Changes to a minibinder for CbiX

The target is the cobalamin biosynthesis protein CbiX from Pseudomonadota.

Target sequence: MKALLLIVHGSRKASSTTEIAQLAKNIAKQSHDFNHVRHSFLELAQPKVDAAIEELVLLGCQEIVLMPYFLAQGFHVAQDLPEILTQAQSAHGQVNFKLLKHFGAAQQMPHWILEYVAGENV

Starting minibinder: MSDAEIDREFDILERGYDKGLEAKAQGNKPFDVEDNDGKVVVTIAPDEVANGRAMLRKMLEAIAAQ

In silico complex, binder last:
Amino acid sequence: MKALLLIVHGSRKASSTTEIAQLAKNIAKQSHDFNHVRHSFLELAQPKVDAAIEELVLLGCQEIVLMPYFLAQGFHVAQDLPEILTQAQSAHGQVNFKLLKHFGAAQQMPHWILEYVAGENV
Amino acid sequence: MSDAEIDREFDILERGYDKGLEAKAQGNKPFDVEDNDGKVVVTIAPDEVANGRAMLRKMLEAIAAQ
């Protein structure tokens, strides 16, 4: 079983957390390659990353792709994500974790931005 | 899973996370998690509130039983 986990910084604003939850739902509805799709927060909102990983492990996921949903790499991305990966691997040694680069660093990001802009008739 | 099953799963988990956080702050008070129709699908006991893994397992089992 394979899972996708979005990792988001987090916010106290309910509108922000609702938007992220809806994104994860929509990805889950459209995905053919992941048995489970979840979202998680580094701080300020629930679930936290460790709780979301625990959920996916309890669901029987043996492969978890960690997708950092950030446009730019800040101090938290440079320090927190490698530590989260190490702790997850230590806690769940039978699970194959793959930490992706943050979304803004994807090679295809320029292409996706231009496609998005074209779709908005600009 | 169908879109309706995905919505149900996400909504039950979100309610459980929110109520679990509140219950823990109130001294591990027990709570019910409802589905979108208002039906109680699981009751979380005080020792399960205190143990996040036990709470998650019980919620996931209740979702799967439906």

All structures and binding effects described here are computed, not measured.

Q: Trial 1 applies M1->R + L56->I to the starting design. The binder's M1, in a loop, has no steady target contact, and its L56, in helix 3, rests on target E54. What is the result?

A: The variant is predicted to bind far more tightly and becomes the working design. R1 hydrogen-bonds to the backbone of target N35, and I56 reaches target A51, E55 and L58 as well as E54. Branched isoleucine may fit this helical surface more snugly, though either change could account for the gain.

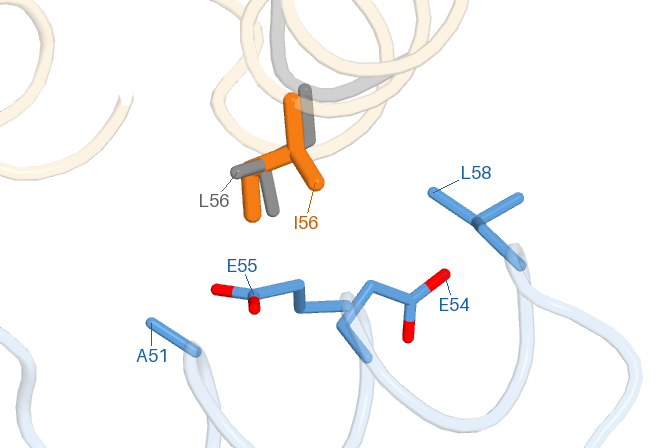
L56->I, with the old side chain in gray, the new one in orange and target A51, E54, E55 and L58 in blue. These views use one predicted model apiece and draw its polar contacts as dashes; a bond that most other predictions lack is treated as absent in the text.

Q: Trial 2 is D11->P + I56->T. D11, in helix 1, forms a salt bridge with target K25, and I56 lies against target A51, E54, E55 and L58. How does it fare?

A: It ranks far worse and is dropped. No reliable complex is predicted, so any explanation is an inference: proline removes a charge pair and tends to break helices, while threonine offers less nonpolar surface.

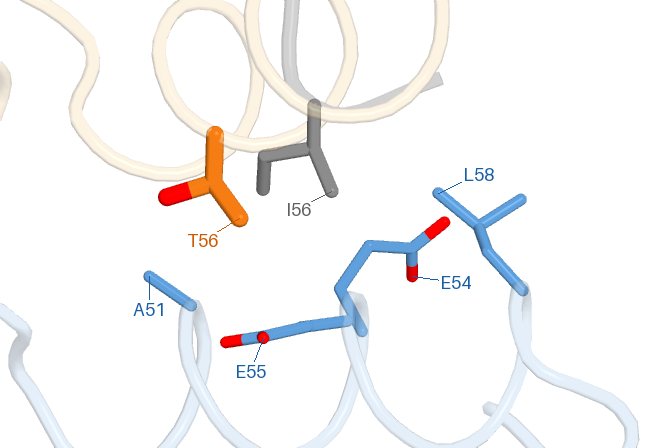
I56->T beside target A51, E54, E55 and L58.

Q: D7, in helix 1, forms salt bridges with target K25 and K29. R53, in helix 3, pairs with target E54 and leans on L58. What does D7->N + R53->V do in trial 3?

A: Computed binding goes down sharply, leaving the binder's placement uncertain, and the working design stands. Neutral side chains cannot keep these salt bridges, which probably loosens both helices.

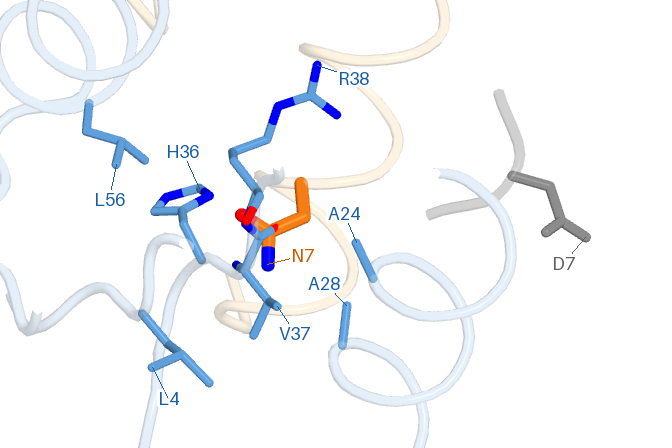
D7->N laid onto the working design's pose, with target A24, A28, H36 and R38 among the residues drawn.

Q: Trial 4 replaces the same partners of target K25, K29 and E54, using D7->A + R53->A. What happens?

A: Predicted binding is far weaker, with no dependable pose, and neither change is kept. Alanine suits helices and is too small to clash, so lost interactions are the likelier cause, though the two positions cannot be separated.

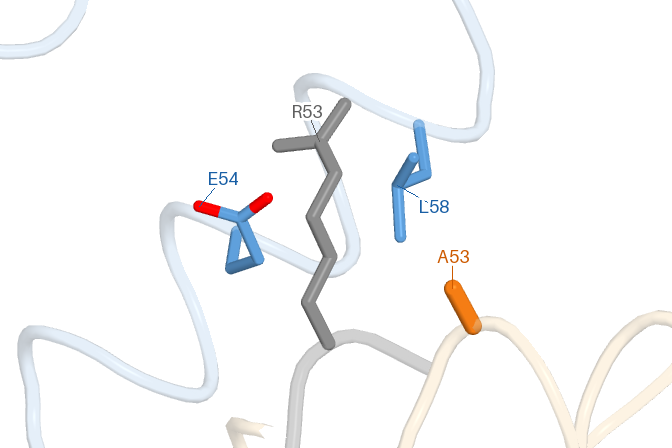
R53->A overlaid on the working design's pose, near target E54 and L58.

Q: Trial 5 is I6->D + E9->M + I56->L. In helix 1, I6 sits on target A28 and K29, and E9 grazes target H36. I56 covers the patch around target E55. How does the variant rank?

A: Far worse, so it is discarded. Its contacts cannot be trusted, but aspartate plausibly spoils a nonpolar contact with target A28, and leucine may give up isoleucine's wider reach.

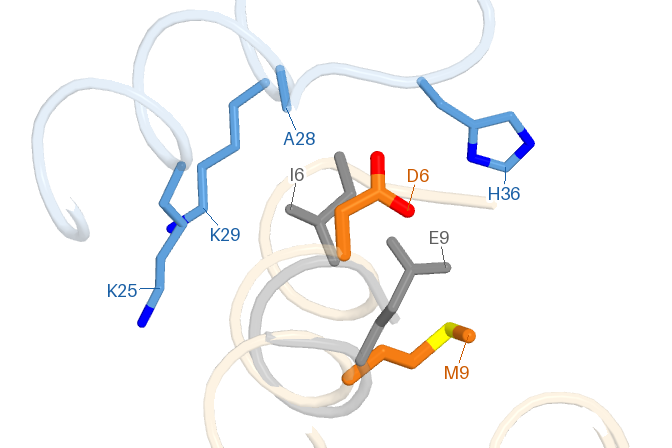
I6->D + E9->M placed on the working design's pose, with target K25, A28, K29 and H36.

Q: In helix 1, F10 lies against target A24, K25, R38 and H39, while L13, like I56 in helix 3, touches target E55. What follows from F10->W + L13->R + I56->Y in trial 6?

A: This variant is predicted to bind far more weakly and is set aside. No clear binding arrangement emerges. Three larger side chains may overcrowd the interface, outweighing any attraction between arginine and target E55.

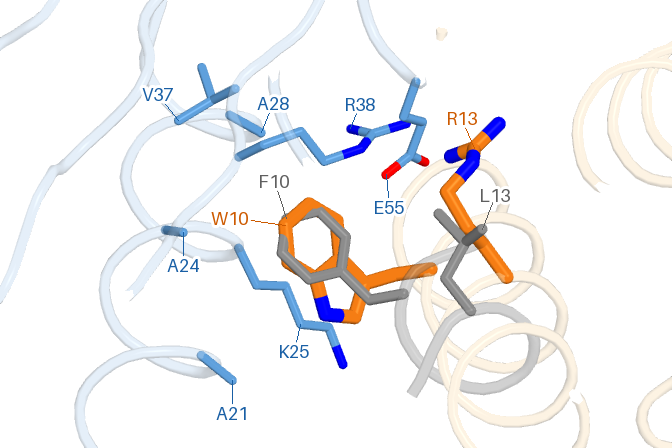
F10->W + L13->R amid target residues including A24, K25, R38 and E55.

Q: Trial 7 makes R1->D + I6->L. R1 hydrogen-bonds to the backbone of target N35, and I6 contacts target A28 and K29. What is the effect?

A: Computed binding goes down steeply, without a settled pose, so R1 and I6 stay. Aspartate cannot donate arginine's hydrogen bond, and leucine, though similarly nonpolar, has a different shape. Either could matter.

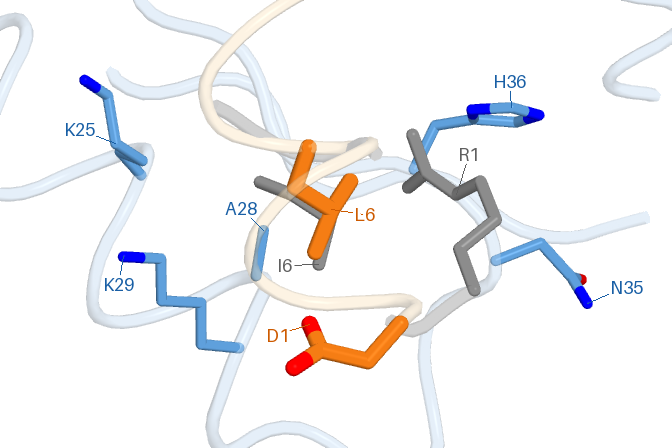
R1->D + I6->L with target K25, A28, K29, N35 and H36.

Q: D3, early in helix 1, rests against target K29, and D7 pairs with target K25 and K29. How does trial 8, D3->N + D7->E, turn out?

A: It ranks far worse, and both aspartates remain. The complex is too uncertain to read, but removing one negative charge and lengthening another side chain may upset the fit to the target's lysines.

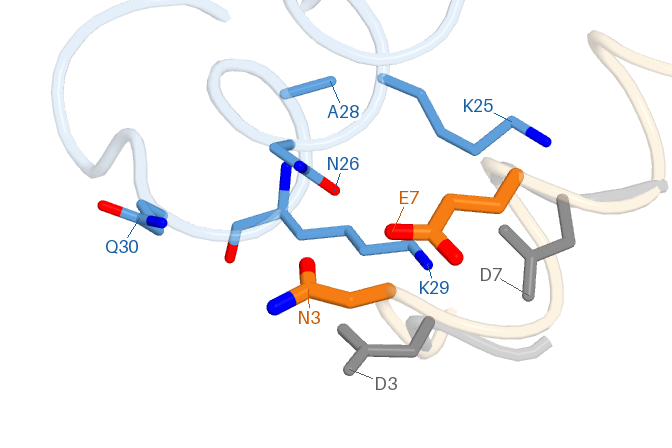
D3->N + D7->E superimposed on the working design's pose, near target K25, N26, A28, K29 and Q30.

Q: Trial 9 is Y17->R + R57->L. Y17, in helix 1, lies on target P47 and hydrogen-bonds to E55. R57, in helix 3, touches target L58. Which way does the prediction move?

A: Predicted binding is far weaker, and the changes are dropped. With no credible pose to inspect, one guess is that flexible arginine cannot replace an aromatic ring set against proline. The change at 57 may also contribute.

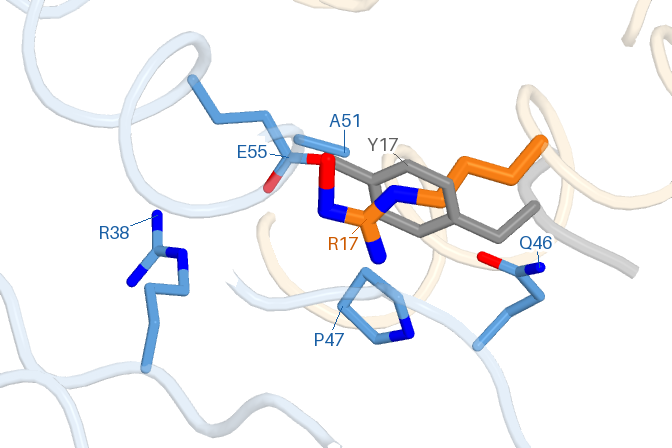
Y17->R with target R38, Q46, P47, A51 and E55.

Q: Trial 10 brings D3->E + L60->Y. D3 touches target K29, and L60, in helix 3, nestles against target E55 and L59. What results?

A: The variant ranks far worse and cannot be placed reliably, so the working design is unchanged. Tyrosine may be too bulky beside target L59, although the longer acid at position 3 cannot be ruled out.

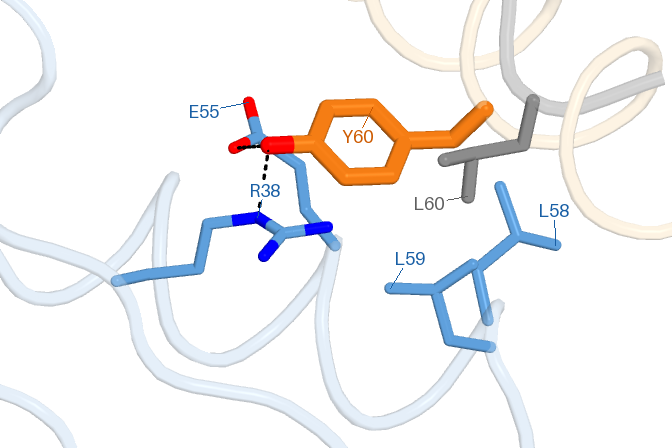
L60->Y next to target R38, E55, L58 and L59.

Q: Trial 11 combines R1->M + E9->Q + F10->Y. R1 bonds to the backbone of target N35, E9 brushes target H36, and F10 meets target A24, K25, R38 and H39. How does it compare?

A: It is predicted to bind far more weakly and is not kept. No trustworthy structure shows which change is responsible. Methionine gives up arginine's hydrogen bond, and glutamine removes a charge that pairs with target R38 in the starting design.

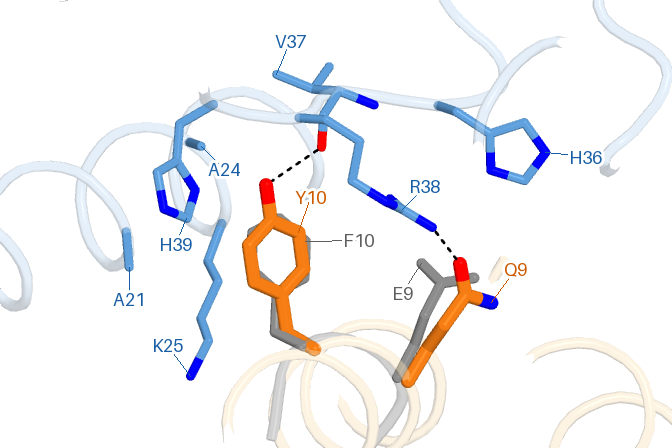
E9->Q + F10->Y among target residues including A24, K25, H36, R38 and H39.

Q: I6 contacts target A28 and K29, and L13 contacts target E55. What comes of I6->D + L13->E in trial 12?

A: Computed binding goes far down, with no well-defined complex, and both nonpolar residues are retained. Burying charges is costly, and glutamate at 13 would probably repel target E55.

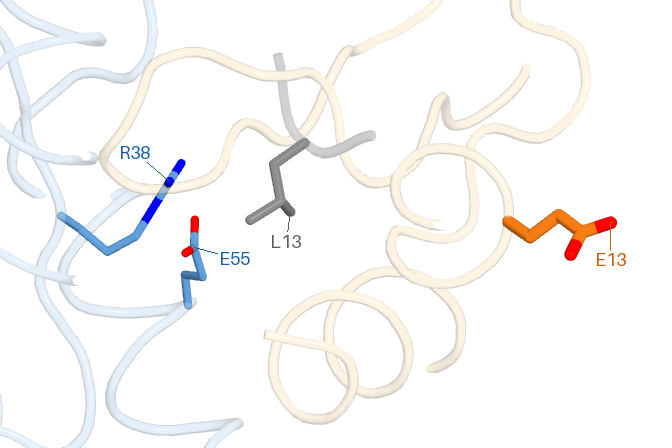
L13->E laid onto the working design's pose, beside target R38 and E55.

Q: Trial 13 is E9->D + Y17->F. E9 makes only glancing contact with target H36, while Y17 rests on target P47 and bonds to E55. What is the outcome?

A: Predicted binding is far weaker, the pose is unresolved, and the variant is left behind. Phenylalanine lacks the hydroxyl that bonds to target E55, a plausible cause, though shortening the binder's E9 may count too.

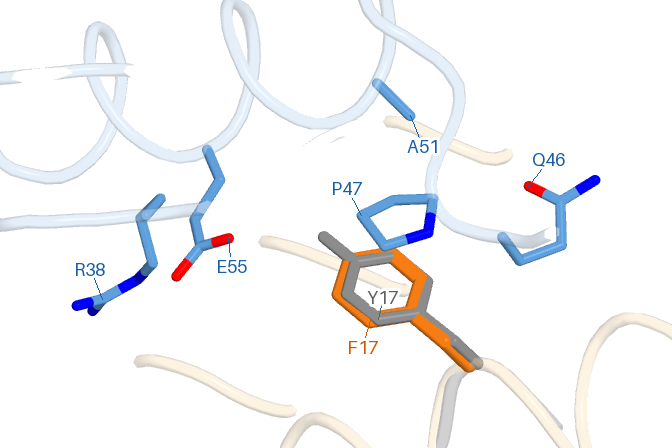
Y17->F near target R38, Q46, P47, A51 and E55.

Q: Trial 14 makes F10->Y + E14->Q + G52->E. F10 meets target A24, K25, R38 and H39. Neither E14, in helix 1, nor G52, in helix 3, touches the target consistently. How does it fare?

A: It ranks far better and becomes the working design. Y10 keeps the ring's contacts, adds target A21, and hydrogen-bonds to target R38 and H39, including the H39 backbone. Q14 bonds to target H39 and the backbone of Q46. E52 touches target A51, though close to the like-charged D50, and the binder's L21 now meets target Q46.

The new hydrogen bonds probably drive the gain, but no change is isolated. Since Y10 also appears in trial 11, any benefit seems to depend on the accompanying residues.

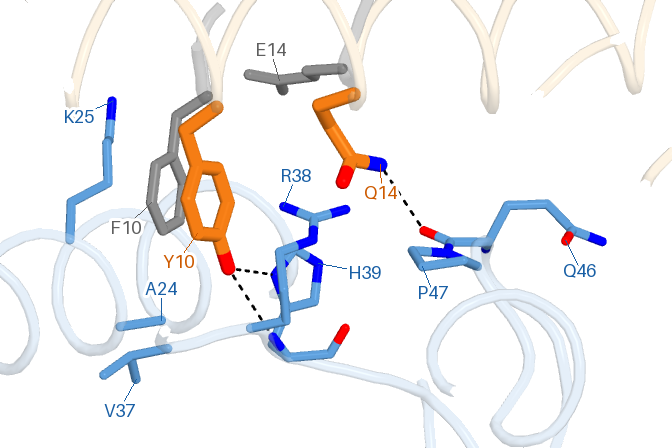
F10->Y + E14->Q with target residues including K25, R38, H39 and Q46.

Q: In the binder's helix 1, L21 touches target Q46 and K24 has no lasting target contact. What does L21->A + K24->A do in trial 15?

A: Computed binding goes up, and both changes are carried forward. The binder's A21 still touches target Q46 and its A24 has no steady partner, so these contacts do not explain the gain. Alanine may simply stabilize the helix.

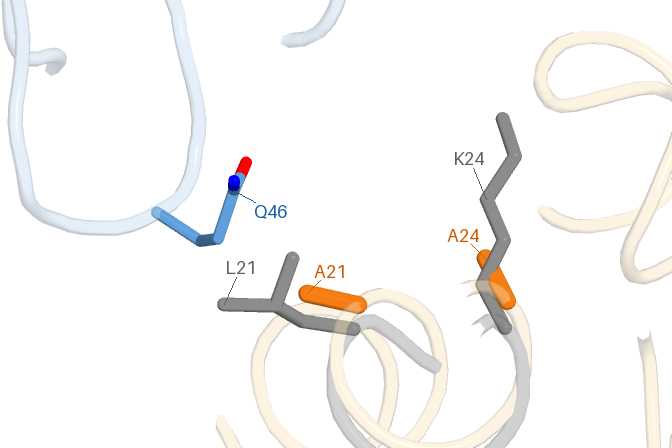
The binder's L21->A + K24->A, shown with target Q46.

Q: Trial 16 is A23->S + A24->K + E52->P. The binder's A23 and A24, in helix 1, lack steady target contacts, while E52 sits on target A51 near D50. What happens?

A: The variant is predicted to bind more weakly and is not adopted. None of the new residues holds a target contact, so position 52 loses its touch on target A51. That loss, or the lower helix preference of serine and proline, may outweigh any relief from charge repulsion.

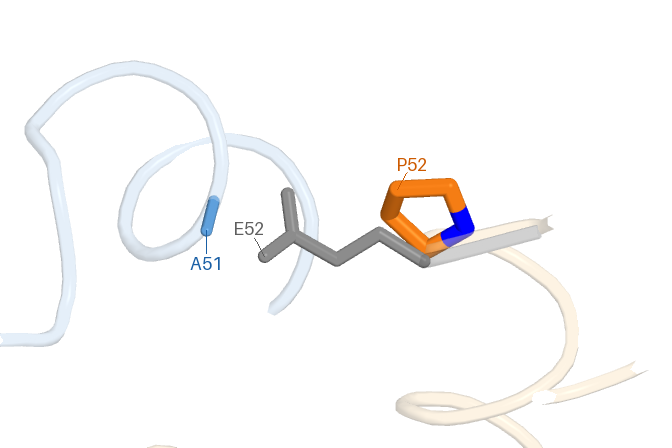
E52->P beside target A51.

Q: Trial 17 applies D3->W + R53->L. D3 lies against target K29, and R53 forms a salt bridge with target E54 and touches L58. How does it rank?

A: Far worse, so the working design holds. W3 still touches target K29 and bonds to its backbone, while L53 meets target A51 and E54 without a salt bridge. D7 regains its bridge to target K25. Y10 gains a bond to the backbone of target V37 but loses its bonds to target H39 and its contact with target A21. The losses at binder positions 10 and 53 probably outweigh the additions.

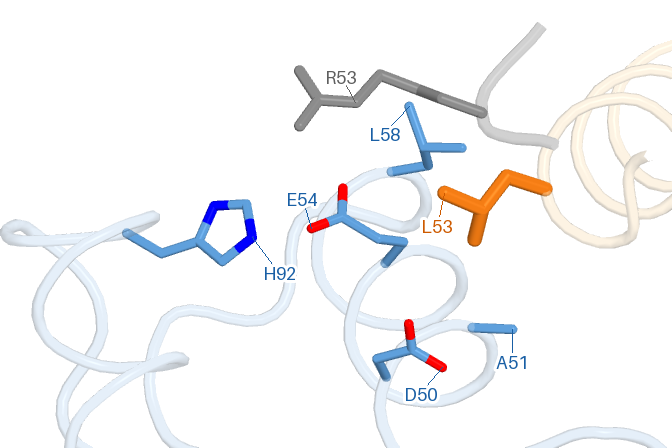
R53->L with target D50, A51, E54, L58 and H92.

The best design overall comes from trial 15. It carries M1->R + F10->Y + E14->Q + L21->A + K24->A + G52->E + L56->I, has a confidently modelled interface, and is predicted to bind far more tightly than the start.

Final sequence: RSDAEIDREYDILQRGYDKGAEAAAQGNKPFDVEDNDGKVVVTIAPDEVANERAMIRKMLEAIAAQ

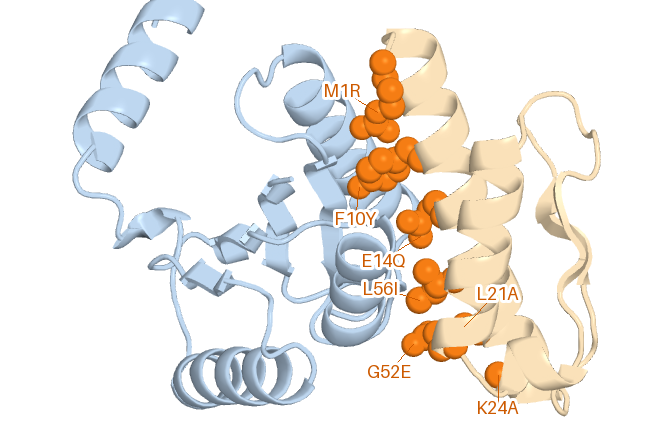
The whole final complex, with the target pale blue, the binder pale orange and side chains that differ from the start as orange spheres.

For this target, the predictions favor an interface carried by the binder's helices 1 and 3. They favor tyrosine at 10 together with glutamine at 14, hydrogen-bonding around target R38, H39 and Q46, and tyrosine at 17, with its ring on target P47 and its hydroxyl at E55. Medium-sized nonpolar side chains suit binder positions 6, 13, 56 and 60, covering target A28 and the helix from A51 to L59. Complementary charges complete the fit: binder D7 and D11 face target K29 and K25, and binder R53 faces target E54. The best design also keeps arginine at 1 for the backbone of target N35, and alanines at 21 and 24.

The predictions disfavor variants that remove those salt bridges, put charges at binder positions 6 or 13, place aromatic rings at 56 or 60, or introduce proline into the contacting helices. Even conservative substitutions can accompany large predicted losses. Because every trial combines changes, these preferences are firmer for the combinations than for any single residue.